# Fitting a minibinder to a Leishmania proteasome subunit

The surface in question runs from a helical face, where aromatic side chains sit among charged ones, across a set of strands to another helix. It belongs to a proteasome alpha-type subunit from the Leishmania donovani species complex. Our 64-residue minibinder covers it with two helices and an N-terminal loop.

Target sequence: MSYDRAITVFSPDGHLFQVEYAQEAVKKGLAAVGVLGSDCVVIAVEKKSAVKLQDSRTIRKIYKVDAHIYLAFAGLSADARVLINKAQLECQRFSLNYEDTIDVDMLVRYVAGVQQKSTQSGGSRPFGVATVIGGFNEDGKPHLWKTDPSGMCSAWRAVAIGRHDQTVIEYMEKNYKDGMSRDECVHFAIKSLLEVVESGSRNIELLVLQYKEERYLTEEELQKFVVEVEKEREEEAAKKKRQAEQE

Starting binder: QHPKLFVDYGEEMRLLDAAVEAYEANIDAIENYGGSDEDDALVEATYQAFKAARQRYREYKRSQ

Co-folded model of the target and the binder:
């Protein structure tokens, strides 16, 4: 009889507030980006600097869901672990039932569906997680998707989640070009992420997916791109300073 | 909105929705399988519907 769960504070179960709280957890999470190239997918994530006793090269933040599907997240790590395990099990179930690999798009719909169901049950709360999912279907074409705590999923040429994601997305919108090669995608992903992440190869984990291939970049490989991006940023800053002084 | 970054699949999304719906129906038929002839028929019918819907989606995607 009263209002549904709109903007009022009447709703006892707090459905609208629960989704908003989950989205706030995402916005506080470490940044992650995805970039679609002509024959590749690049996923890059922000890492906190490893403490001296921990070898950062052995800790992965970009997760294998299946041989052809990888996932990065922003938000609550405990919630992400549950969602990733469910995604992994779904891929295994599909393989058992059909003796074939699940399409990336179909797995994404499953993940979003799990997230959506958590918003509809009175006994549960939304996952405080957004995901970037990249992979290849059997046709050799790359796919890149995002899911969010509301259970929405969407396909992207380039996307960001986590803290300062709006700043990164605005940069990507201005600078994305269709048909990028692998190295152009790596450069673009790193440059986009460095808009909001402290510079340094140890602060980034980056995975390159190509058809039936995956490769995490080494710290040395990452450093080469970081140096180039930093040089470009310095040159751009110098140019803007000269333009402002000429007014 | 981010028109350079967002992918609007249109017809692709409709075909994907159909494939996902048929997939879910087949999984549900398998999970509720009780051994009857009616159960056998339902599993087979939903399997064939899923294979057909998936094939239409894949063929459309390849043509793009």
């Amino acid at each position: 009889m009263s209002y549904d769960r709109a903007i009022t504070v009447f709703s006892p179960d707090g459905h609208l507030f629960q989704v908003e709280y989950a989205q706030e957890a995402v916005k506080k999470g470490l940044a992650a980006v995805g970039v679609l190239g002509s024959d590749c997918v690049v996923i890059a994530v922000e890492k906190k600097s490893a403490v001296k006793l921990q070898d950062s090269r052995t800790i992965r933040k970009i997760y294998k869901v299946d041989a052809h599907i990888y996932l990065a997240f922003a938000g609550l790590s405990a919630d992400a672990r549950v969602l990733i395990n469910k995604a992994q099990l779904e891929c295994q179930r599909f393989s058992l039932n059909y003796e074939d690999t699940i399409d990336v798009d179909m797995l994404v719909r499953y993940v979003a569906g799990v997230q959506q169901k958590s918003t509809q049950s009175g006994g549960s709360r939304p996952f405080g997680v957004a995901t970037v999912i990249g992979g290849f279907n059997e046709d050799g074409k790359p796919h890149l998707w995002k899911t969010d705590p509301s259970g929405m999923c969407s396909a992207w040429r380039a996307v960001a989640i986590g803290r300062h994601d709006q700043t990164v997305i605005e940069y990507m919108e201005k600078n994305y070009k269709d048909g990028m090669s692998r190295d152009e995608c790596v450069h673009f992903a790193i440059k986009s992420l460095l808009e909001v992440v402290e510079s340094g190869s140890r602060n980034i984990e980056l995975l390159v997916l190509q058809y039936k291939e995956e490769r995490y970049l080494t710290e040395e490989e990452l450093q080469k791109f970081v140096v180039e991006v930093e040089k470009e940023r310095e040159e751009e800053a110098a140019k803007k300073k000269r333009q402002a002084e000429q007014e | 909105q981010h028109p350079k970054l967002f992918v609007d699949y249109g017809e692709e999304m409709r075909l994907l929705d159909a494939a996902v719906e048929a997939y879910e129906a087949n999984i549900d038929a398998i999970e509720n399988y009780g051994g009857s002839d009616e159960d056998d028929a339902l599993v087979e019918a939903t399997y064939q519907a899923f294979k057909a819907a998936r094939q239409r989606y894949r063929e459309y995607k390849r043509s793009q």

All structures and outcomes here are computed, and none has been checked by experiment. Each mutant is built on the working design, the best so far, and compared with it. Mutated residues are always the binder's, and the partners they touch are the target's.

1. Should we worry about K4F, I30L, Y57W and K61Q? Loop residue K4 hydrogen-bonds with the target's E173 and Y176, and I30 grazes N97. On helix 2, Y57 hydrogen-bonds to D105, while K61 brushes K141 and H143. Prediction: no, binding should improve. F4 rests against E173, its backbone bonding to R157, and L30 still only grazes N97. W57 lies across D103 and D105, and Q61 hydrogen-bonds to D105 and N137. Neutral glutamine may suit this mixed-charge patch better than lysine, though no mutation is isolated. All four enter the working design.

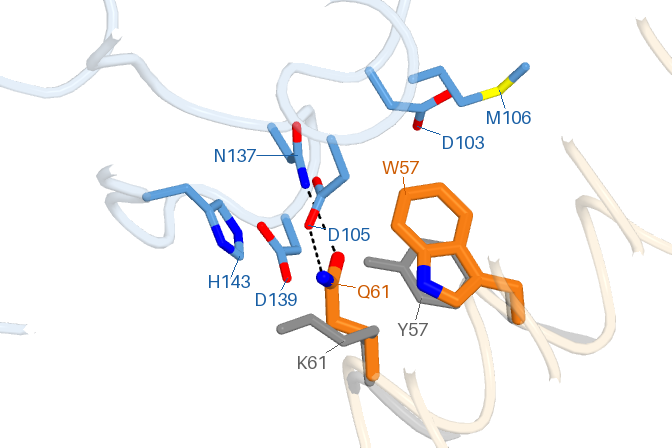
K61Q and Y57W near the target's D103, D105, N137 and H143, with old side chains gray, new ones orange and target residues blue. Each close-up shows one of several predicted models, with close polar atoms joined by dashes; some don't hold up in repeat predictions, and the text doesn't count them.

2. What do Q1L and V20D do to binding strength? Q1 has no lasting partner, and V20, on helix 1, leans on the target's R109. Prediction: strength decreases. L1 remains free, and D20 touches R109 without forming a salt bridge. The likely cost is a charge crowded into the interface with no compensating bond.

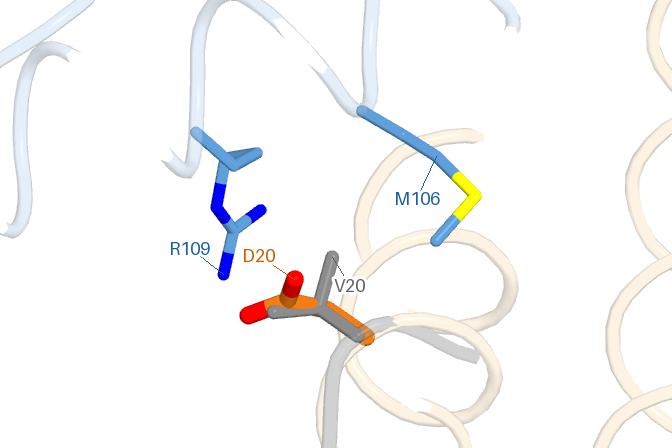
V20D beside the target's M106 and R109.

3. Is the effect of D17Q, V20W and Q64E positive, negative or null? D17, on helix 1, forms a salt bridge with the target's R109, which V20 also touches. Terminal Q64 skims K141. Prediction: negative. Q17 keeps only a hydrogen bond, W20 spreads over M106, R109 and Y110, and E64 drifts free. The extra bulk apparently fails to repay the lost charge pair.

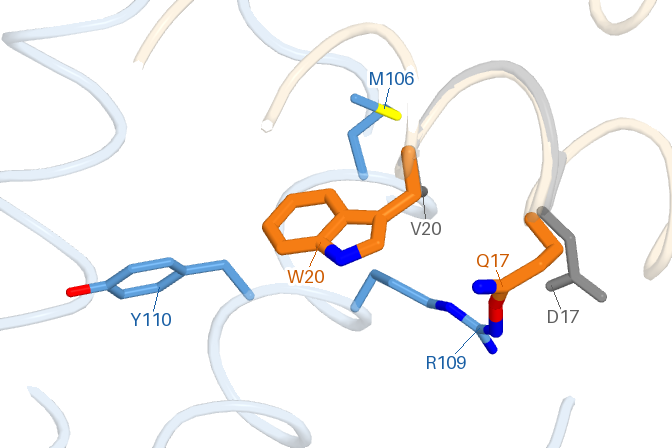
V20W and D17Q with the target's M106, R109 and Y110.

4. Do L16Y, E31A and Q61D improve, impair or maintain binding? On helix 1, L16 nestles among the target's D105, R109 and W145, and E31 pairs with R93. Q61 bonds to D105 and N137. Prediction: they likely impair it severely. The model finds no reliable placement for the binder, so there are no new contacts to read. Crowding at 16, a missing salt bridge and an acid facing D105 are all plausible causes.

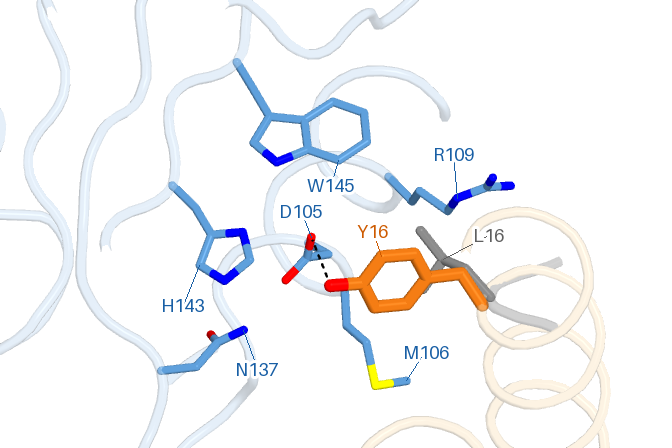
L16Y among the target's D105, R109 and W145.

5. Are L5I, D17A, Y47N and Q61H cause for concern? Loop residue L5 touches the target's W156, I169, M172, E173 and Y176 and pairs backbones with R157. Y47, on helix 2, meets Y98, while D17 holds R109 and Q61 holds D105 and N137. Prediction: yes, binding worsens. I5 keeps only W156, A17 and N47 hardly reach their partners, and H61 touches H143 but loses the hydrogen bonds. The damage is probably shared.

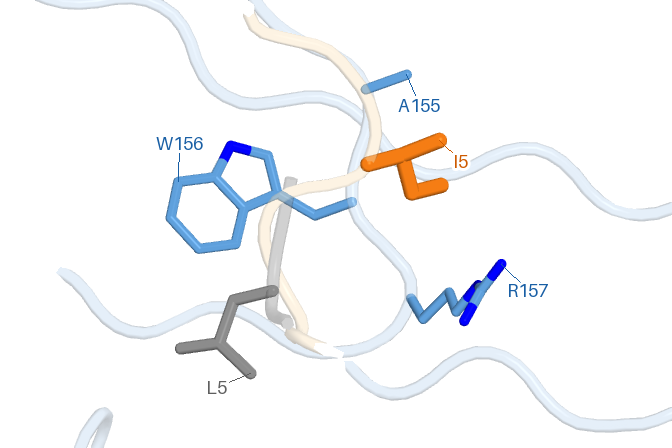
L5I by the target's A155, W156 and R157, with the old binder laid onto the new pose.

6. How do L5F, Y47F and Q61S affect binding strength? Again, L5 sits between the target's W156 and M172, Y47 meets Y98, and Q61 bonds to D105 and N137. Prediction: strength is about the same, so the working design stays. F5 reaches W156, A158, M172 and E173, F47 retains Y98, and S61 makes a backbone hydrogen bond to K141. Phenylalanine seems an adequate substitute at both greasy sites, and Q61's bonds look dispensable here.

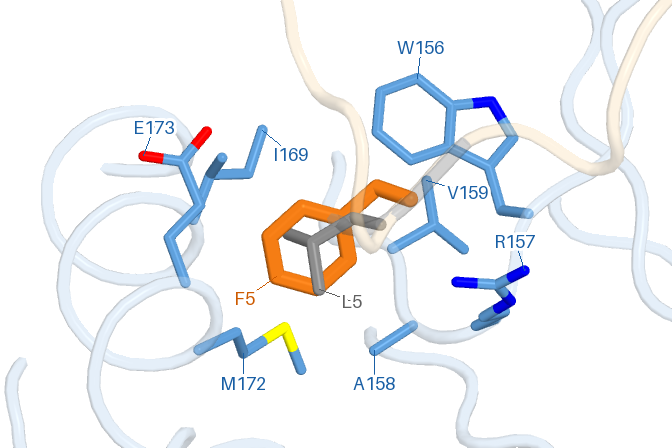
L5F among the target's W156, A158, M172 and E173.

7. Are F6E and N26H positive, negative or null for affinity? Loop residue F6 lies against the target's S154 and W156, its backbone bonding to R157. N26, on helix 1, hydrogen-bonds to Y98. Prediction: positive. E6 preserves those contacts, H26 both bonds to Y98 and rests against it, and the binder's Y9 gains a hydrogen bond to D105. The histidine ring may help, as may an acid near R157, although no salt bridge appears. Both mutations are carried forward.

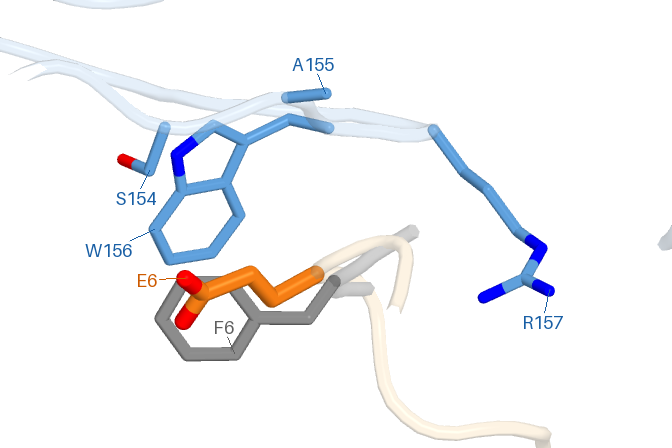
F6E alongside the target's S154, W156 and R157.

8. Will E6L, D17E and R62Q improve, impair or maintain binding? E6 touches the target's S154 and W156, and D17 pairs with R109. R62, late in helix 2, meets D139 and bonds through its backbone to K141. Prediction: they likely impair it. L6 loses S154, Q62 largely lets go of both partners, and E17 keeps the salt bridge. Position 6 may prefer a polar side chain, but the loosened end of helix 2 could equally be responsible.

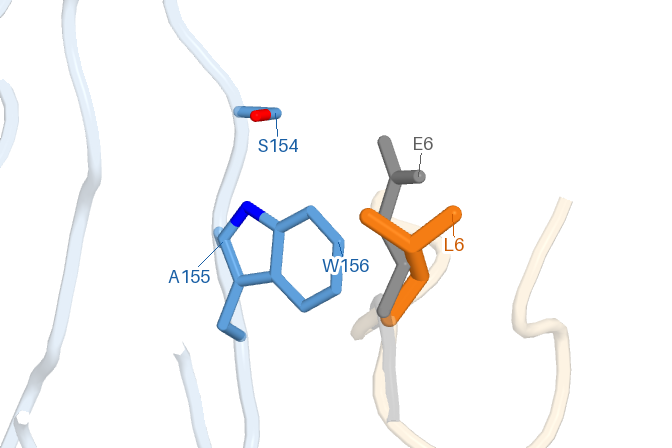
E6L next to the target's S154, A155 and W156.

9. Should P3Y, V7W, D17E and Y47T worry us? In the loop, P3 skims the target's E173 and Y176, and V7 runs along A155 to R157, pairing backbones with A155. D17 holds R109 and Y47 meets Y98. Prediction: yes, binding worsens greatly. Y3 gains contact with E173, Y176 and K177, W7 reaches L36, and E17 keeps its bridge. But T47 leaves Y98, and the binder's E6 and Y9 lose their hydrogen bonds to R157 and D105. Bulky additions may be nudging the loop out of place.

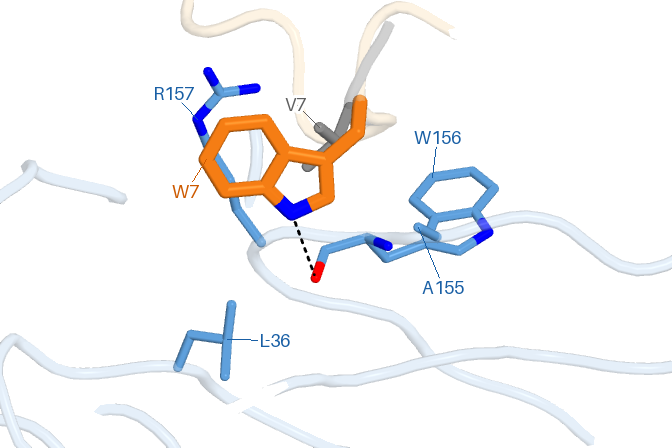
V7W with the target's L36, A155, W156 and R157.

10. What is the impact of H2P and D40E? Near the N-terminus, H2 touches the target's E173 and hydrogen-bonds to the backbone of K174. D40, on helix 2, has no regular partner. Prediction: binding strength is essentially unaffected, and neither mutation is kept. P2 only brushes E173, and E40 stays free. The tip of the loop seems to contribute little.

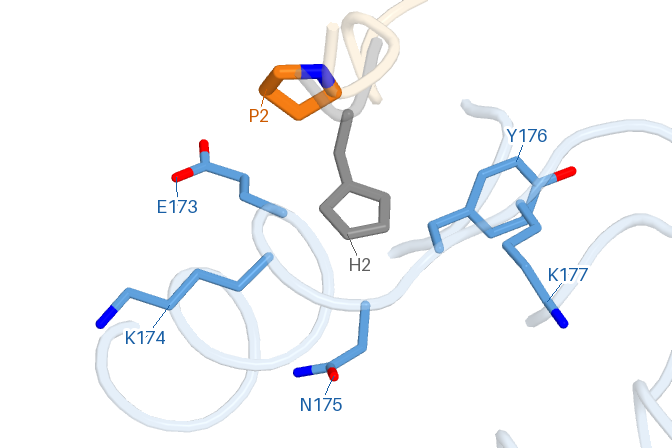
H2P near the target's E173 and K174.

11. Do Y23I, Y47F, F50R and Q64F have a positive, negative or null effect? Y23 on helix 1 and F50 on helix 2 both press against the target's F94, Y98 and M106, and Y23 also hydrogen-bonds to E90. Y47 meets Y98, and Q64 skims K141. Prediction: strongly negative. No trustworthy bound arrangement emerges. Since Y47F was tolerated in mutant 6, suspicion falls on stripping the rings at 23 and 50 and pushing a charge into a hydrophobic patch.

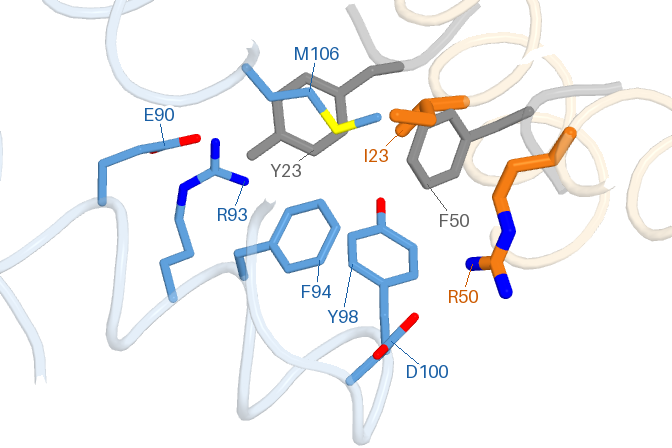
Y23I and F50R facing the target's E90, F94, Y98 and M106.

12. Is binding improved, impaired or maintained by L16T, E31H and R54M? L16 sits among the target's D105, R109 and W145, and E31 pairs with R93. R54, on helix 2, bridges to D100 and D103, bonds to T101's backbone and touches F94. Prediction: it is likely much impaired. T16 retains only D105, H31 disengages, and M54 just grazes M106. Losing salt bridges on both helices along with leucine's hydrophobic contact probably explains the drop.

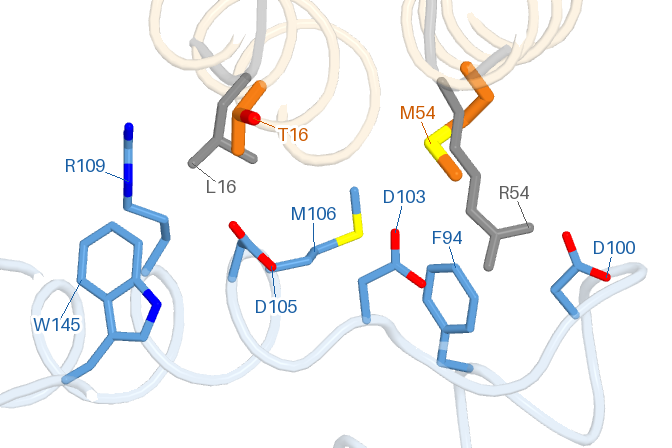
R54M and L16T with the target's D100, D103, D105 and W145.

13. Is there anything to fear from F4M, L16H and D17H? F4's backbone bonds to the target's R157, L16 contacts D105, R109 and W145, and D17 pairs with R109. Prediction: yes, binding is far weaker. M4 loses its bond, H16 keeps only D105, and H17 trades the salt bridge for a hydrogen bond. Every L16 replacement has come in a mutant with a steep predicted loss, suggesting that leucine's size and greasiness matter, though it never changes alone.

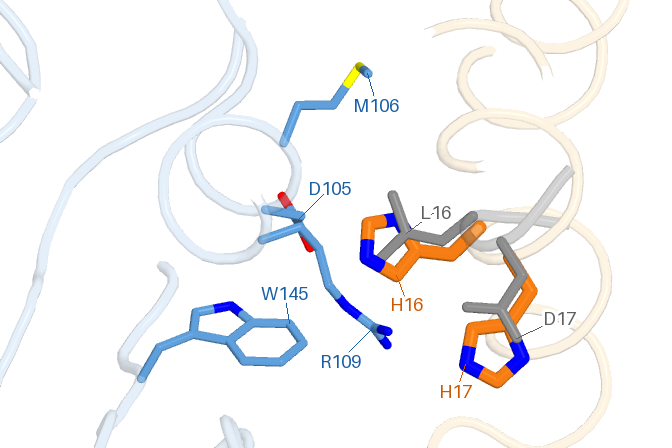
L16H and D17H near the target's D105, R109 and W145.

14. How does binding strength respond to M13Q, E24R and D37P? M13, on helix 1, rests on the target's W145, while E24 (helix 1) and D37 (helix 2) have no steady partners. Prediction: strength increases. Q13 leaves W145 and only brushes R109, R24 skims R109 and G113, and P37 touches nothing consistently. The binder's W57 gains M106, but the contacts do not really explain the improvement. All three join the working design.

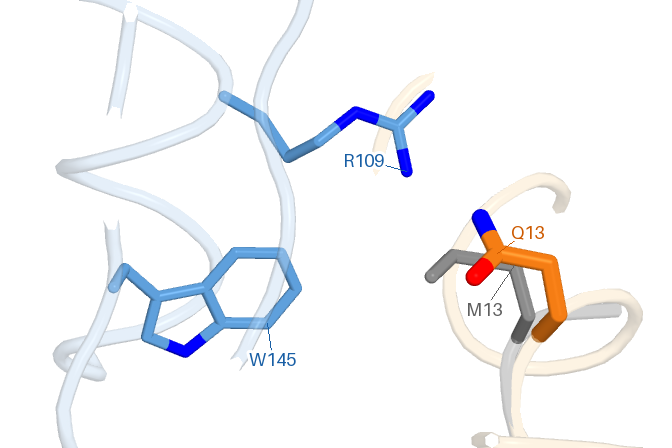
M13Q beside the target's R109 and W145.

15. Is the effect of E12A, R24S and F50M positive, negative or null? E12, on helix 1, sits near the like charge of the target's D105. R24 skims R109 and G113, and F50 covers F94, Y98 and M106. Prediction: negative. A12 and S24 make no lasting contact, and M50 loses M106. The binder's W57 also leaves M106, and Q61 drops its bonds to D105 and N137. Relieving the repulsion apparently cannot offset a looser helix 2.

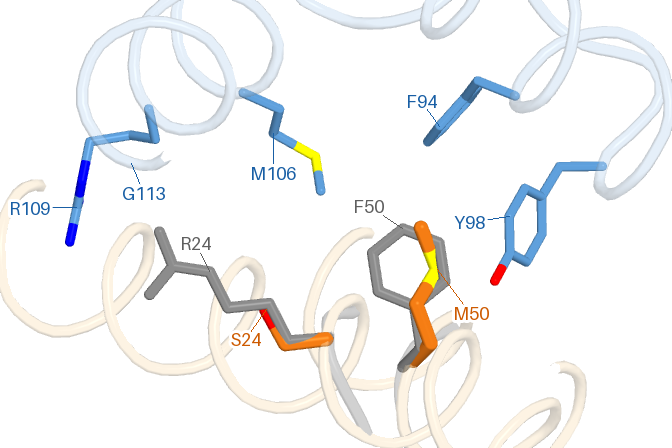
F50M and R24S with the target's F94, Y98, M106 and R109.

The best design overall is mutant 14, carrying K4F, F6E, M13Q, E24R, N26H, I30L, D37P, Y57W and K61Q. Its modelled interface is confident, and it is predicted to bind far better than the start.

Final binder: QHPFLEVDYGEEQRLLDAAVEAYRAHIDALENYGGSPEDDALVEATYQAFKAARQRWREYQRSQ

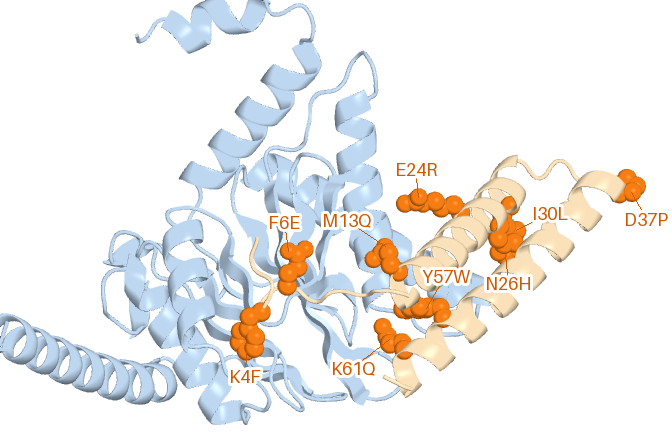
The final complex, with the target pale blue, the binder pale orange and side chains changed from the start as orange spheres.

So what does this target want? Because mutations came in groups, single positions are inferences, but the predictions favor aromatic rings at binder positions 23, 47 and 50 over the target's F94, Y98 and M106 patch, with histidine at 26 alongside. They favor leucine at 16 against the target's W145 and a small hydrophobe at 20. Around these sit charge pairs: the binder's D17 with R109, E31 with R93, and R54 and R58 with D100 and D103. The binder's W57 and Q61 suit the area around D105, though serine seems acceptable at 61.

In the loop, the predictions favor backbone pairing with the target's A155 and R157, using leucine or phenylalanine at 5, glutamate at 6 and valine at 7. They disfavor replacing L16, neutralizing the salt bridges, putting charge at 20 or 50, and adding bulk at 7 or 20 merely to touch more of the target.